Researcher: The target is the transposase zinc-ribbon domain-containing protein from Reyranella soli.
Target sequence: MEQELNRRTREALAMFADEVSAHRYLERVLWPDGVRCPRCRSGSRVRKLNGASTRAGTYKCYGCRKMFSLLHGTVMSSSHVPAHKWLQAIYLTDGGTRPMRPYHLHRILDVSFKTASSMMRRICEE
Starting minibinder: MKSKREQLLEILAEINPKQAKKAKDMPLEEIIFAIKILILQLSYSDSEKAREYKKLLKEIKREEN

Predicted structure:
Amino acid sequence: MEQELNRRTREALAMFADEVSAHRYLERVLWPDGVRCPRCRSGSRVRKLNGASTRAGTYKCYGCRKMFSLLHGTVMSSSHVPAHKWLQAIYLTDGGTRPMRPYHLHRILDVSFKTASSMMRRICEE
Amino acid sequence: MKSKREQLLEILAEINPKQAKKAKDMPLEEIIFAIKILILQLSYSDSEKAREYKKLLKEIKREEN
Repeated sequence: MEQELNRRTREALAMFADEVSAHRYLERVLWPDGVRCPRCRSGSRVRKLNGASTRAGTYKCYGCRKMFSLLHGTVMSSSHVPAHKWLQAIYLTDGGTRPMRPYHLHRILDVSFKTASSMMRRICEE
Repeated sequence: MKSKREQLLEILAEINPKQAKKAKDMPLEEIIFAIKILILQLSYSDSEKAREYKKLLKEIKREEN
């Protein structure tokens, strides 16, 4: 029981260890054929922005002249919780023989209890 | 009668057809995880449809045959 939770926790922390790992995974899931602008849907005029002042996962569409993020259109785009912690939460809240509790989750993710509760509500929705 | 895998791939295909094509050989649990992420994306733009997929996902996971 605790042994399985410890294993799943280690897997979540390893698979989504940082924002780079998280964004790479999300790119694979959301854009299996490559990045596309959410407005014009073209891939040919889109560039990933890598500047020091640019948040990771930011792109610019030169057809629409607007920036967009990997998180656009997700609940994660309106949250200041990093994407890798969101992916860890999603992985942990659906697994195992016991339901995840906000008390346990907030300690695993190192976020406030209120934040963990809010994340679980959005992920599980009753 | 459709298998659990077939039902999950149909959901994935409705949400993201190109991801469904790549998912044909994925472990079942990875398909479920991908669907959950795509449902979260959908929740922002179409909460009613996302709720329908969440309900359907729960029903499929409950099938143990």
Every structure and every verdict on binding here is computed; none has been measured. Trial 1 makes one replacement, F33N, in helix 3 of the binder. How does it compare with the template?

Modeller: It is predicted to be harmless, level with the template. Only a variant that beats the template is carried forward, so Phe33 stays. Phe33 lies against the target's Phe16, Tyr25, Ile90 and Tyr91, while Asn33 keeps only Tyr91. Binder residue Tyr44 gains a hydrogen bond to the backbone of the target's Thr74, but the contacts don't really explain why so large a loss costs nothing.

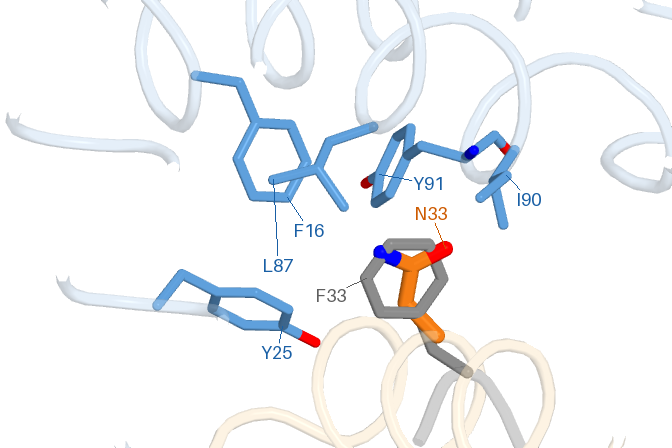
Close-up of F33N, with the old side chain in gray, the new one in orange and the target's Phe16, Tyr25, Leu87, Ile90 and Tyr91 in blue. Each close-up shows one of several predicted models, with close polar atoms joined by dashes; the text follows the consensus of the predictions, so the two can differ.

Researcher: Trial 2 combines N16V + K22F + K36L, in a loop, helix 2 and helix 3. What happens?

Modeller: Nothing much: the trio scores about the same, and the template stands. Asn16 has only marginal contact with the target, and Val16 has none. Lys22 gives up a hydrogen bond to the backbone of the target's Pro32, though Phe22 still rests on that proline. Lys36 loses its salt bridge with the target's Asp94 and its contact with Ile90; Leu36 sits against Asp94 and Gly95 instead. Perhaps these exposed polar links are worth little here.

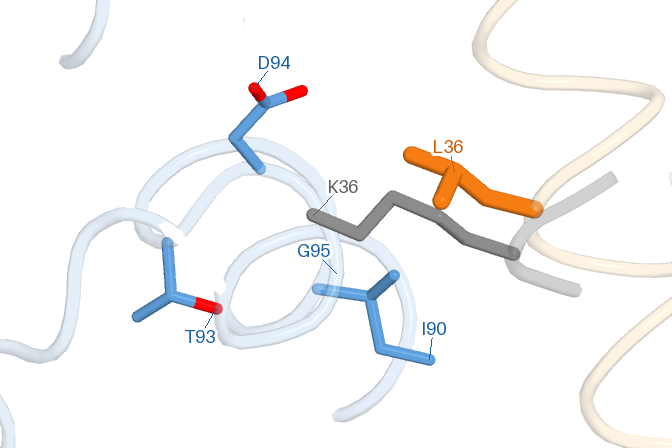
Close-up of K36L, with the target's Ile90, Thr93, Asp94 and Gly95.

Researcher: Trial 3 is F33D + L38N + Y44K, all in helix 3. Better or worse?

Modeller: Worse, by prediction. In the template, Phe33 covers the target's aromatic patch, Leu38 touches Val29 and Tyr44 touches Gly73. The variant cannot be placed reliably on the target, so its new contacts can't be read. A plausible reason is that the trio puts charged or polar groups where the target is largely greasy, but the three can't be separated.

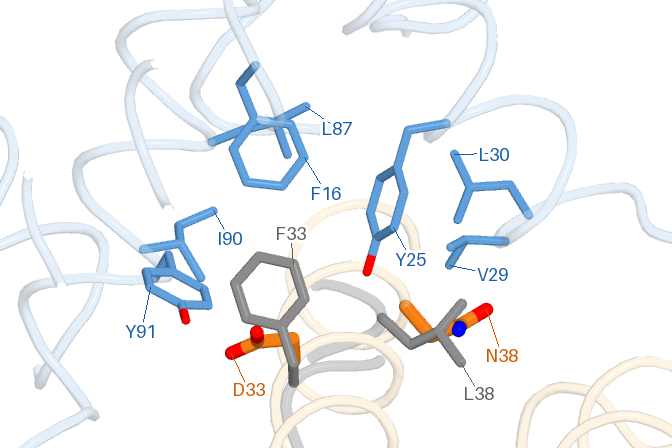
Close-up of F33D and L38N, with the target's Phe16, Tyr25, Val29, Leu30, Leu87, Ile90 and Tyr91.

Researcher: Trial 4 returns to position 33 with F33S, joined by R51H + K54H in helix 4.

Modeller: This set underperforms in silico. Arg51 has no lasting contact to lose, and Lys54 lies against the target's Glu125. Phe33 has the most to give up, and Ser33 is too small to cover the same surface. That may contribute, but the variant's placement is again unreliable and the blame can't be assigned.

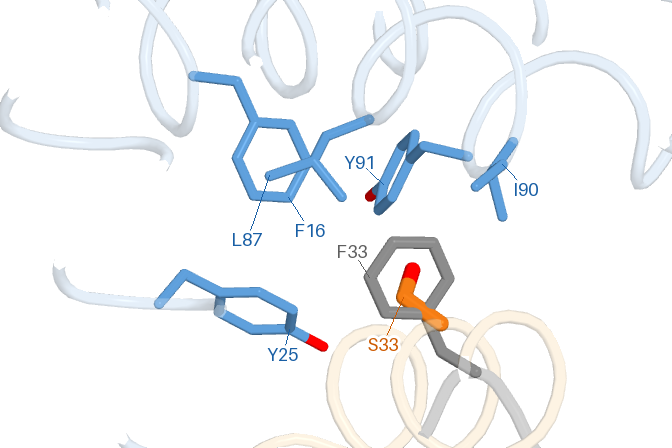
Close-up of F33S, with the target's Phe16, Tyr25, Leu87, Ile90 and Tyr91.

Researcher: And trial 5, I32T + L40E + Q41P, three more helix 3 positions?

Modeller: It is expected to hurt. Ile32 just grazes the target's Asp94, Leu40 rests on Ile90 and Gln41 on Thr74. No dependable complex emerges for the variant. Proline generally disrupts the middle of a helix, and glutamate is a poor match for Ile90, so either could be responsible.

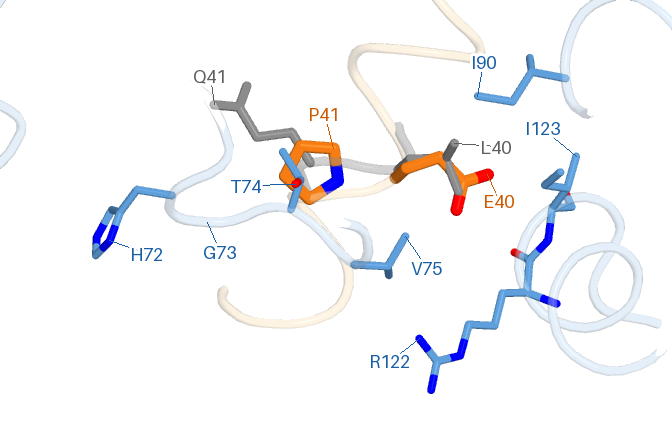
Close-up of L40E and Q41P, with the variant laid onto the earlier design's pose and the target's His72, Gly73, Thr74, Val75, Ile90, Arg122 and Ile123.

Researcher: Trial 6 tests K22M alone. Does losing that charge matter?

Modeller: Apparently not; the two designs are level, and Lys22 remains. Met22 loses the hydrogen bond to the backbone of the target's Pro32 but still lies against the proline. The simplest inference is that contact with Pro32 can stand in for the polar link.

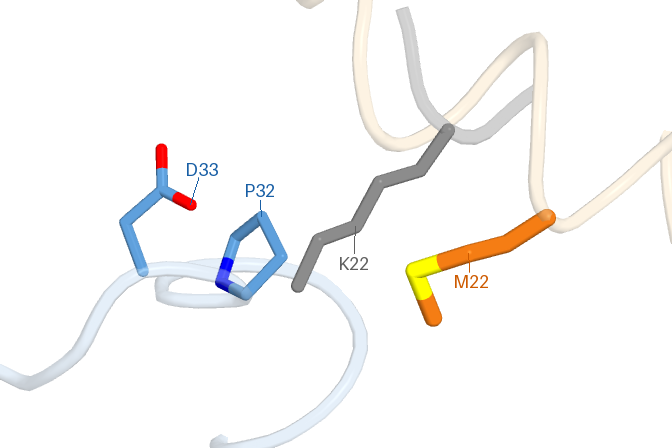
Close-up of K22M, with the target's Pro32 and Asp33.

Researcher: Trial 7 takes away three lysines at once: K22L + K36V + K61Q.

Modeller: That, too, is predicted to be harmless, with no gain to carry forward. Leu22 has only a light touch on the target's Pro32. Val36 swaps the Asp94 salt bridge and Ile90 contact for Gly95. Gln61, in helix 4, loses its own salt bridge with Asp94. Elsewhere, Leu38 reaches the target's Leu30, Lys58 reaches Thr97, and Lys54 hydrogen-bonds to the backbone of Ile123. These gains may offset the lost charge pairs.

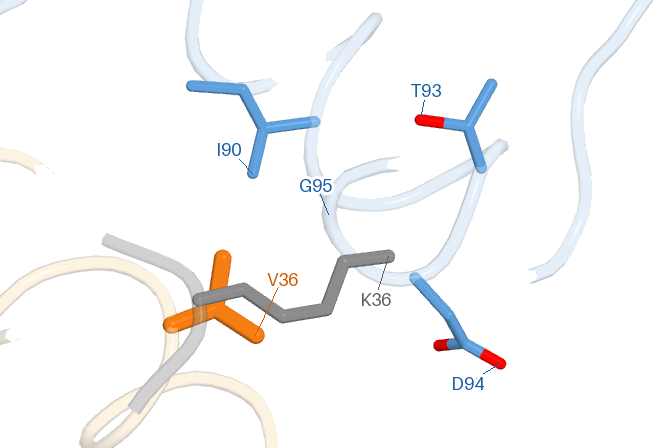
Close-up of K36V, with the target's Ile90, Thr93, Asp94 and Gly95.

Researcher: Trial 8 changes three helix 3 residues, K36M + Q41R + Y44V. How does it fare?

Modeller: It is predicted to bind far better, and becomes the template. Met36 gives up the Asp94 salt bridge but lies against the target's Asp94 and Gly95. Arg41 keeps Thr74, adds Leu30 and hydrogen-bonds to that leucine's backbone. Val44 touches Gly73, Thr74 and Val75, where Tyr44 has only Gly73. Binder residues Ile37 and Leu40 also pick up Leu30 and Ile123. A better fit to greasy surface is a likely theme, though the trial doesn't say which replacement matters most.

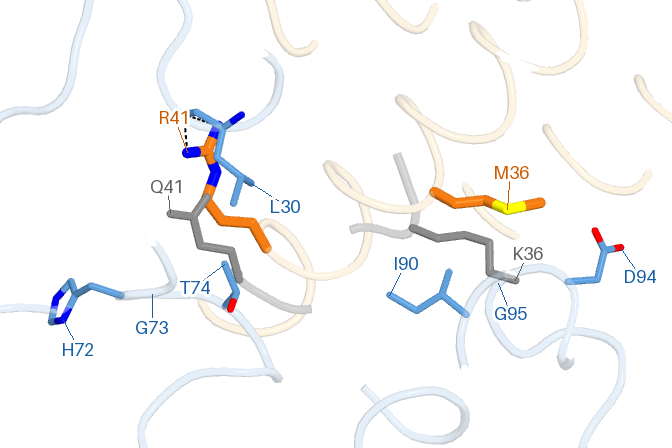
Close-up of K36M and Q41R, with the target's Leu30, His72, Gly73, Thr74, Ile90, Asp94 and Gly95.

Researcher: With Met36, Arg41 and Val44 in place, trial 9 tries K54R in helix 4.

Modeller: No real change by the score, so Lys54 stays. Arg54 keeps the hydrogen bond to the backbone of the target's Ile123 and adds a salt bridge with Glu125. Both side chains are positively charged, which may be why they are interchangeable; the extra salt bridge brings no predicted benefit.

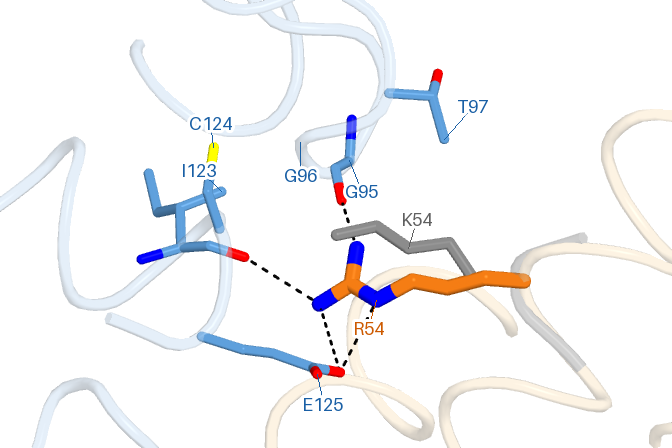
Close-up of K54R, with the target's Gly95, Gly96, Thr97, Ile123, Cys124 and Glu125.

Researcher: Trial 10 trims one of the new residues: V44A.

Modeller: It is far inferior by the score, and Val44 stays. Val44 covers the target's Gly73, Thr74 and Val75; Ala44 merely brushes Gly73. Leu40 also loses Ile123, and Lys18 its salt bridge with Asp33. As this is a single replacement, the result points to position 44 itself: alanine is probably too small to fill the space.

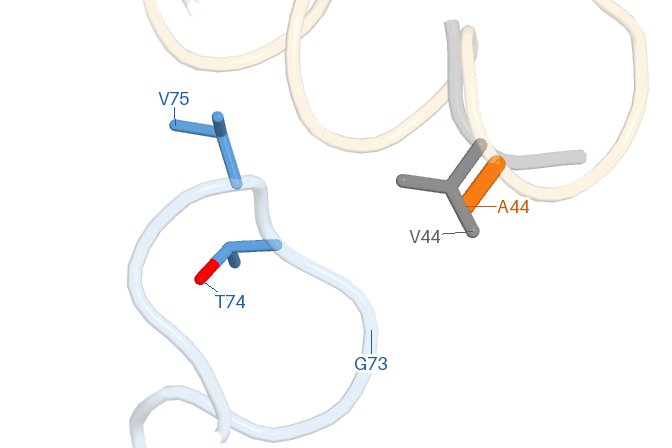
Close-up of V44A, with the target's Gly73, Thr74 and Val75.

Researcher: Trial 11 pairs F33V + R41Y in helix 3 with K54H in helix 4.

Modeller: The trio is predicted to bind much worse. Val33 loses the target's Leu87 but keeps the rest of the patch. Tyr41 still touches Leu30 and Thr74, without the hydrogen bond to Leu30's backbone. His54 trades its bond at Ile123 for contact with Cys124. Nearby, Met36, Ile37 and Leu40 each lose a contact. A smaller, non-aromatic residue 33 may weaken the fit, but the trial can't isolate it.

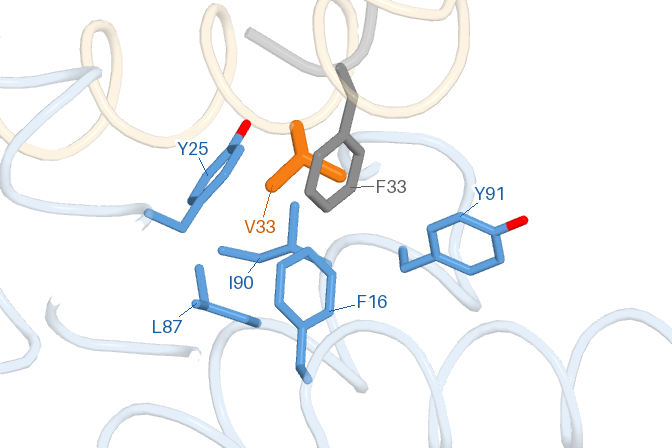
Close-up of F33V, with the target's Phe16, Tyr25, Leu87, Ile90 and Tyr91.

Researcher: In trial 12 the set is F33Q + R41I + S43E, all in helix 3.

Modeller: Again a large predicted loss. Gln33 hydrogen-bonds to the backbones of the target's Leu87 and Tyr91 but no longer touches Phe16. Ile41 keeps Leu30 and Thr74 without Arg41's hydrogen bond. Glu43 even forms a salt bridge with Arg122. Those polar gains evidently don't rescue the design; polarity in the aromatic patch may be part of the problem.

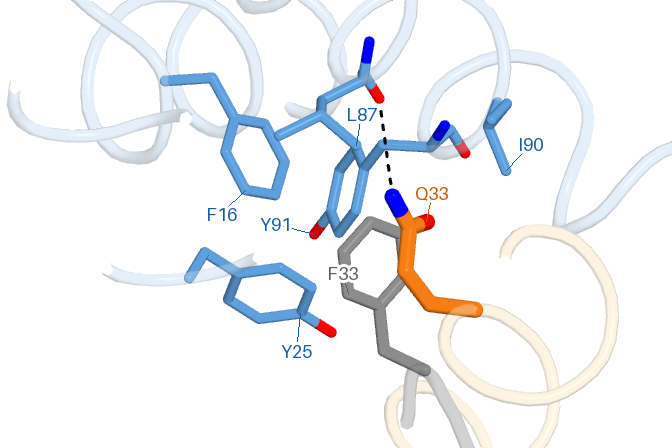
Close-up of F33Q, with the target's Phe16, Tyr25, Leu87, Ile90 and Tyr91.

Researcher: Trial 13 is a subtle one, I37M, also in helix 3.

Modeller: It underperforms the template in silico. Ile37 touches the target's Val29, Leu30 and Ile90. Met37 loses Leu30, though it reaches Met76 and Leu87, and neighbouring Ala34 loses Val29. Both residues are greasy, so shape is the likelier issue: the longer, more flexible methionine may fit less neatly.

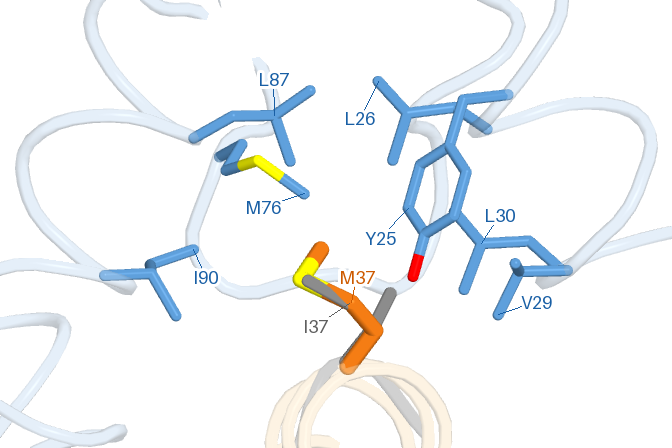
Close-up of I37M, with the target's Tyr25, Leu26, Val29, Leu30, Met76, Leu87 and Ile90.

Researcher: Does K22R + F33V + R41Y, trial 14, do any better?

Modeller: No, this combination is expected to hurt. Arg22 gains a salt bridge with the target's Asp33 and a hydrogen bond to Pro32's backbone. Val33, however, loses Phe16 and Leu87, and Tyr41 loses the bond to Leu30's backbone. The added charge pairing at the edge seems not to make up for the changes in helix 3.

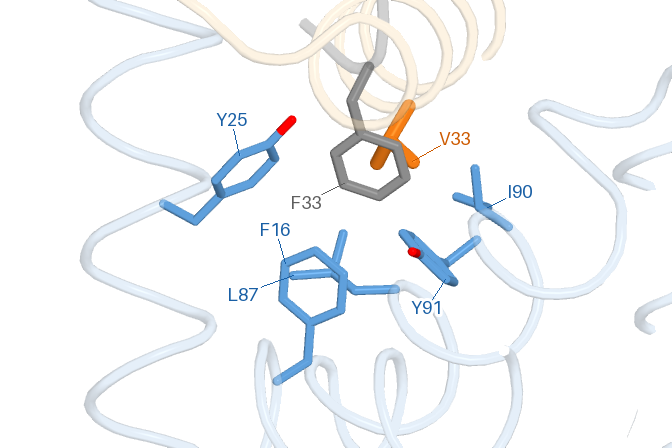
Close-up of F33V in the trial 14 combination, with the target's Phe16, Tyr25, Leu87, Ile90 and Tyr91.

Researcher: Trial 15 isolates F33V. What does it show?

Modeller: On its own, it is predicted to be harmful. Val33 keeps the target's Phe16, Tyr25 and Tyr91 but loses Leu87 and Ile90. Ile37 and Leu40 lose contacts as well, while Lys22, Met26 and Glu29 gain some. Valine is greasy but smaller than phenylalanine and not aromatic, so it probably covers this patch less fully.

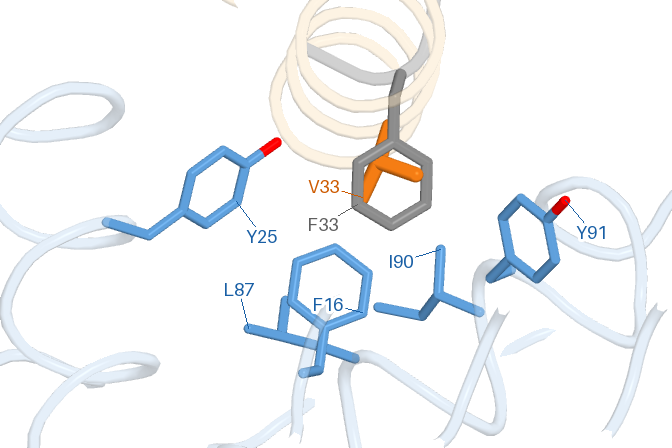
Close-up of F33V as a single replacement, with the target's Phe16, Tyr25, Leu87, Ile90 and Tyr91.

Researcher: Trial 16 is K18M + L38M + L40V, one in helix 2 and two in helix 3.

Modeller: The predicted damage is large. Met18 loses the salt bridge with the target's Asp33, though it touches Asp33 and Pro32. Met38 keeps Val29. Val40 holds Val75 but loses Ile90 and Ile123, perhaps because it is shorter than leucine. Arg41 also loses its bond to Leu30's backbone. No single replacement can be blamed.

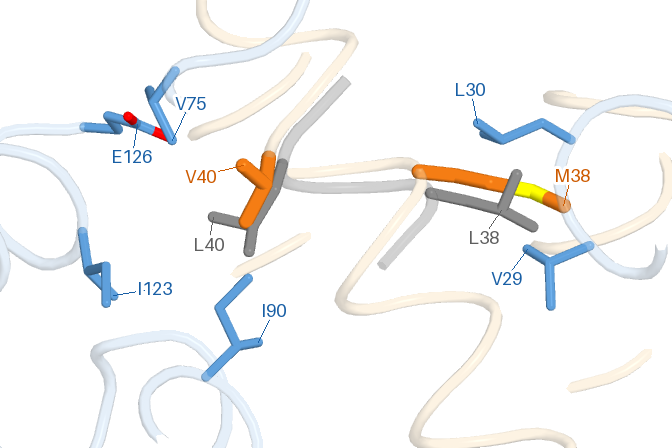
Close-up of L40V and L38M, with the target's Val29, Leu30, Val75, Ile90, Ile123 and Glu126.

Researcher: Trial 17 changes one small residue in helix 3, A34I.

Modeller: It outperforms the template in silico, and Ile34 is carried forward. Both side chains touch the target's Val29, but isoleucine offers more greasy surface, which probably helps. Around it, Glu29 forms a salt bridge with Arg8, Met36 gains Ile90 and Ile37 gains Tyr25. Ile37 loses Ile90, and Lys54 its bond at Ile123.

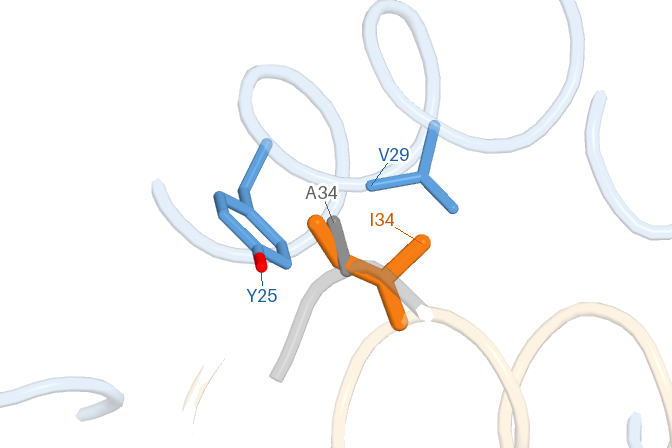
Close-up of A34I, with the target's Tyr25 and Val29.

Researcher: With Ile34 in the template, trial 18 tests L40H.

Modeller: It is predicted to bind far worse. Leu40 rests on the target's Val75 and shares a backbone-to-backbone hydrogen bond with it. His40 loses that bond, yet touches Val75, Ile90 and Ile123. Meanwhile, Val44 loses Val75 and two helix 4 lysines lose contacts. More neighbours don't mean a better fit; a polar ring may simply suit this greasy spot poorly.

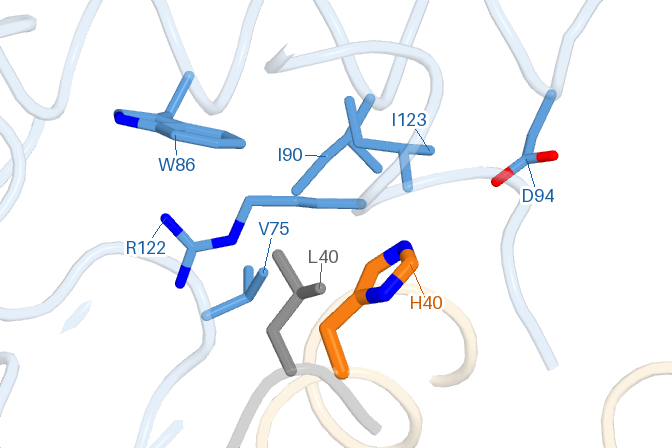
Close-up of L40H, with the target's Val75, Trp86, Ile90, Asp94, Arg122 and Ile123.

Researcher: That was the last trial. Which design comes out on top?

Modeller: The template from trial 17, which combines A34I + K36M + Q41R + Y44V and is predicted to bind far better than the start.
Final design: MKSKREQLLEILAEINPKQAKKAKDMPLEEIIFIIMILILRLSVSDSEKAREYKKLLKEIKREEN

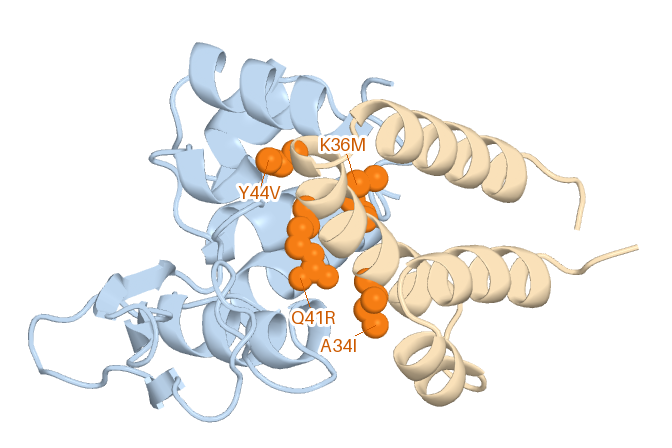
The whole final complex, with the target in pale blue, the binder in pale orange and the side chains that differ from the start as orange spheres.

Researcher: So what does this target want from a binder?

Modeller: The predictions favor a greasy helix 3 that fits closely. Position 33 favors phenylalanine against the target's Phe16, Tyr25, Leu87, Ile90 and Tyr91: valine alone is worse, although asparagine is level in the weaker starting design. Position 34 favors isoleucine over alanine beside Val29, and position 37 isoleucine over methionine. Position 40 favors leucine near Val75; histidine is far worse, and valine and glutamate appear only in losing combinations. Position 44 wants valine rather than alanine against Gly73, Thr74 and Val75.

Methionine at 36 and arginine at 41 arrive together with Val44, so their separate worth is unproven. Still, Arg41 pairs a hydrogen bond at Leu30 with contact to Thr74, and the sets that replace it all lose.

The edges are more forgiving. Position 22 tolerates methionine, and position 54 accepts lysine or arginine. Lysines at 18, 58 and 61 can pair with the target's Asp33, Glu126 and Asp94, but Lys61 looks dispensable in the one set that replaces it. What to avoid is shrinking or polarizing the centre of helix 3 and expecting a new salt bridge at the rim to pay for it.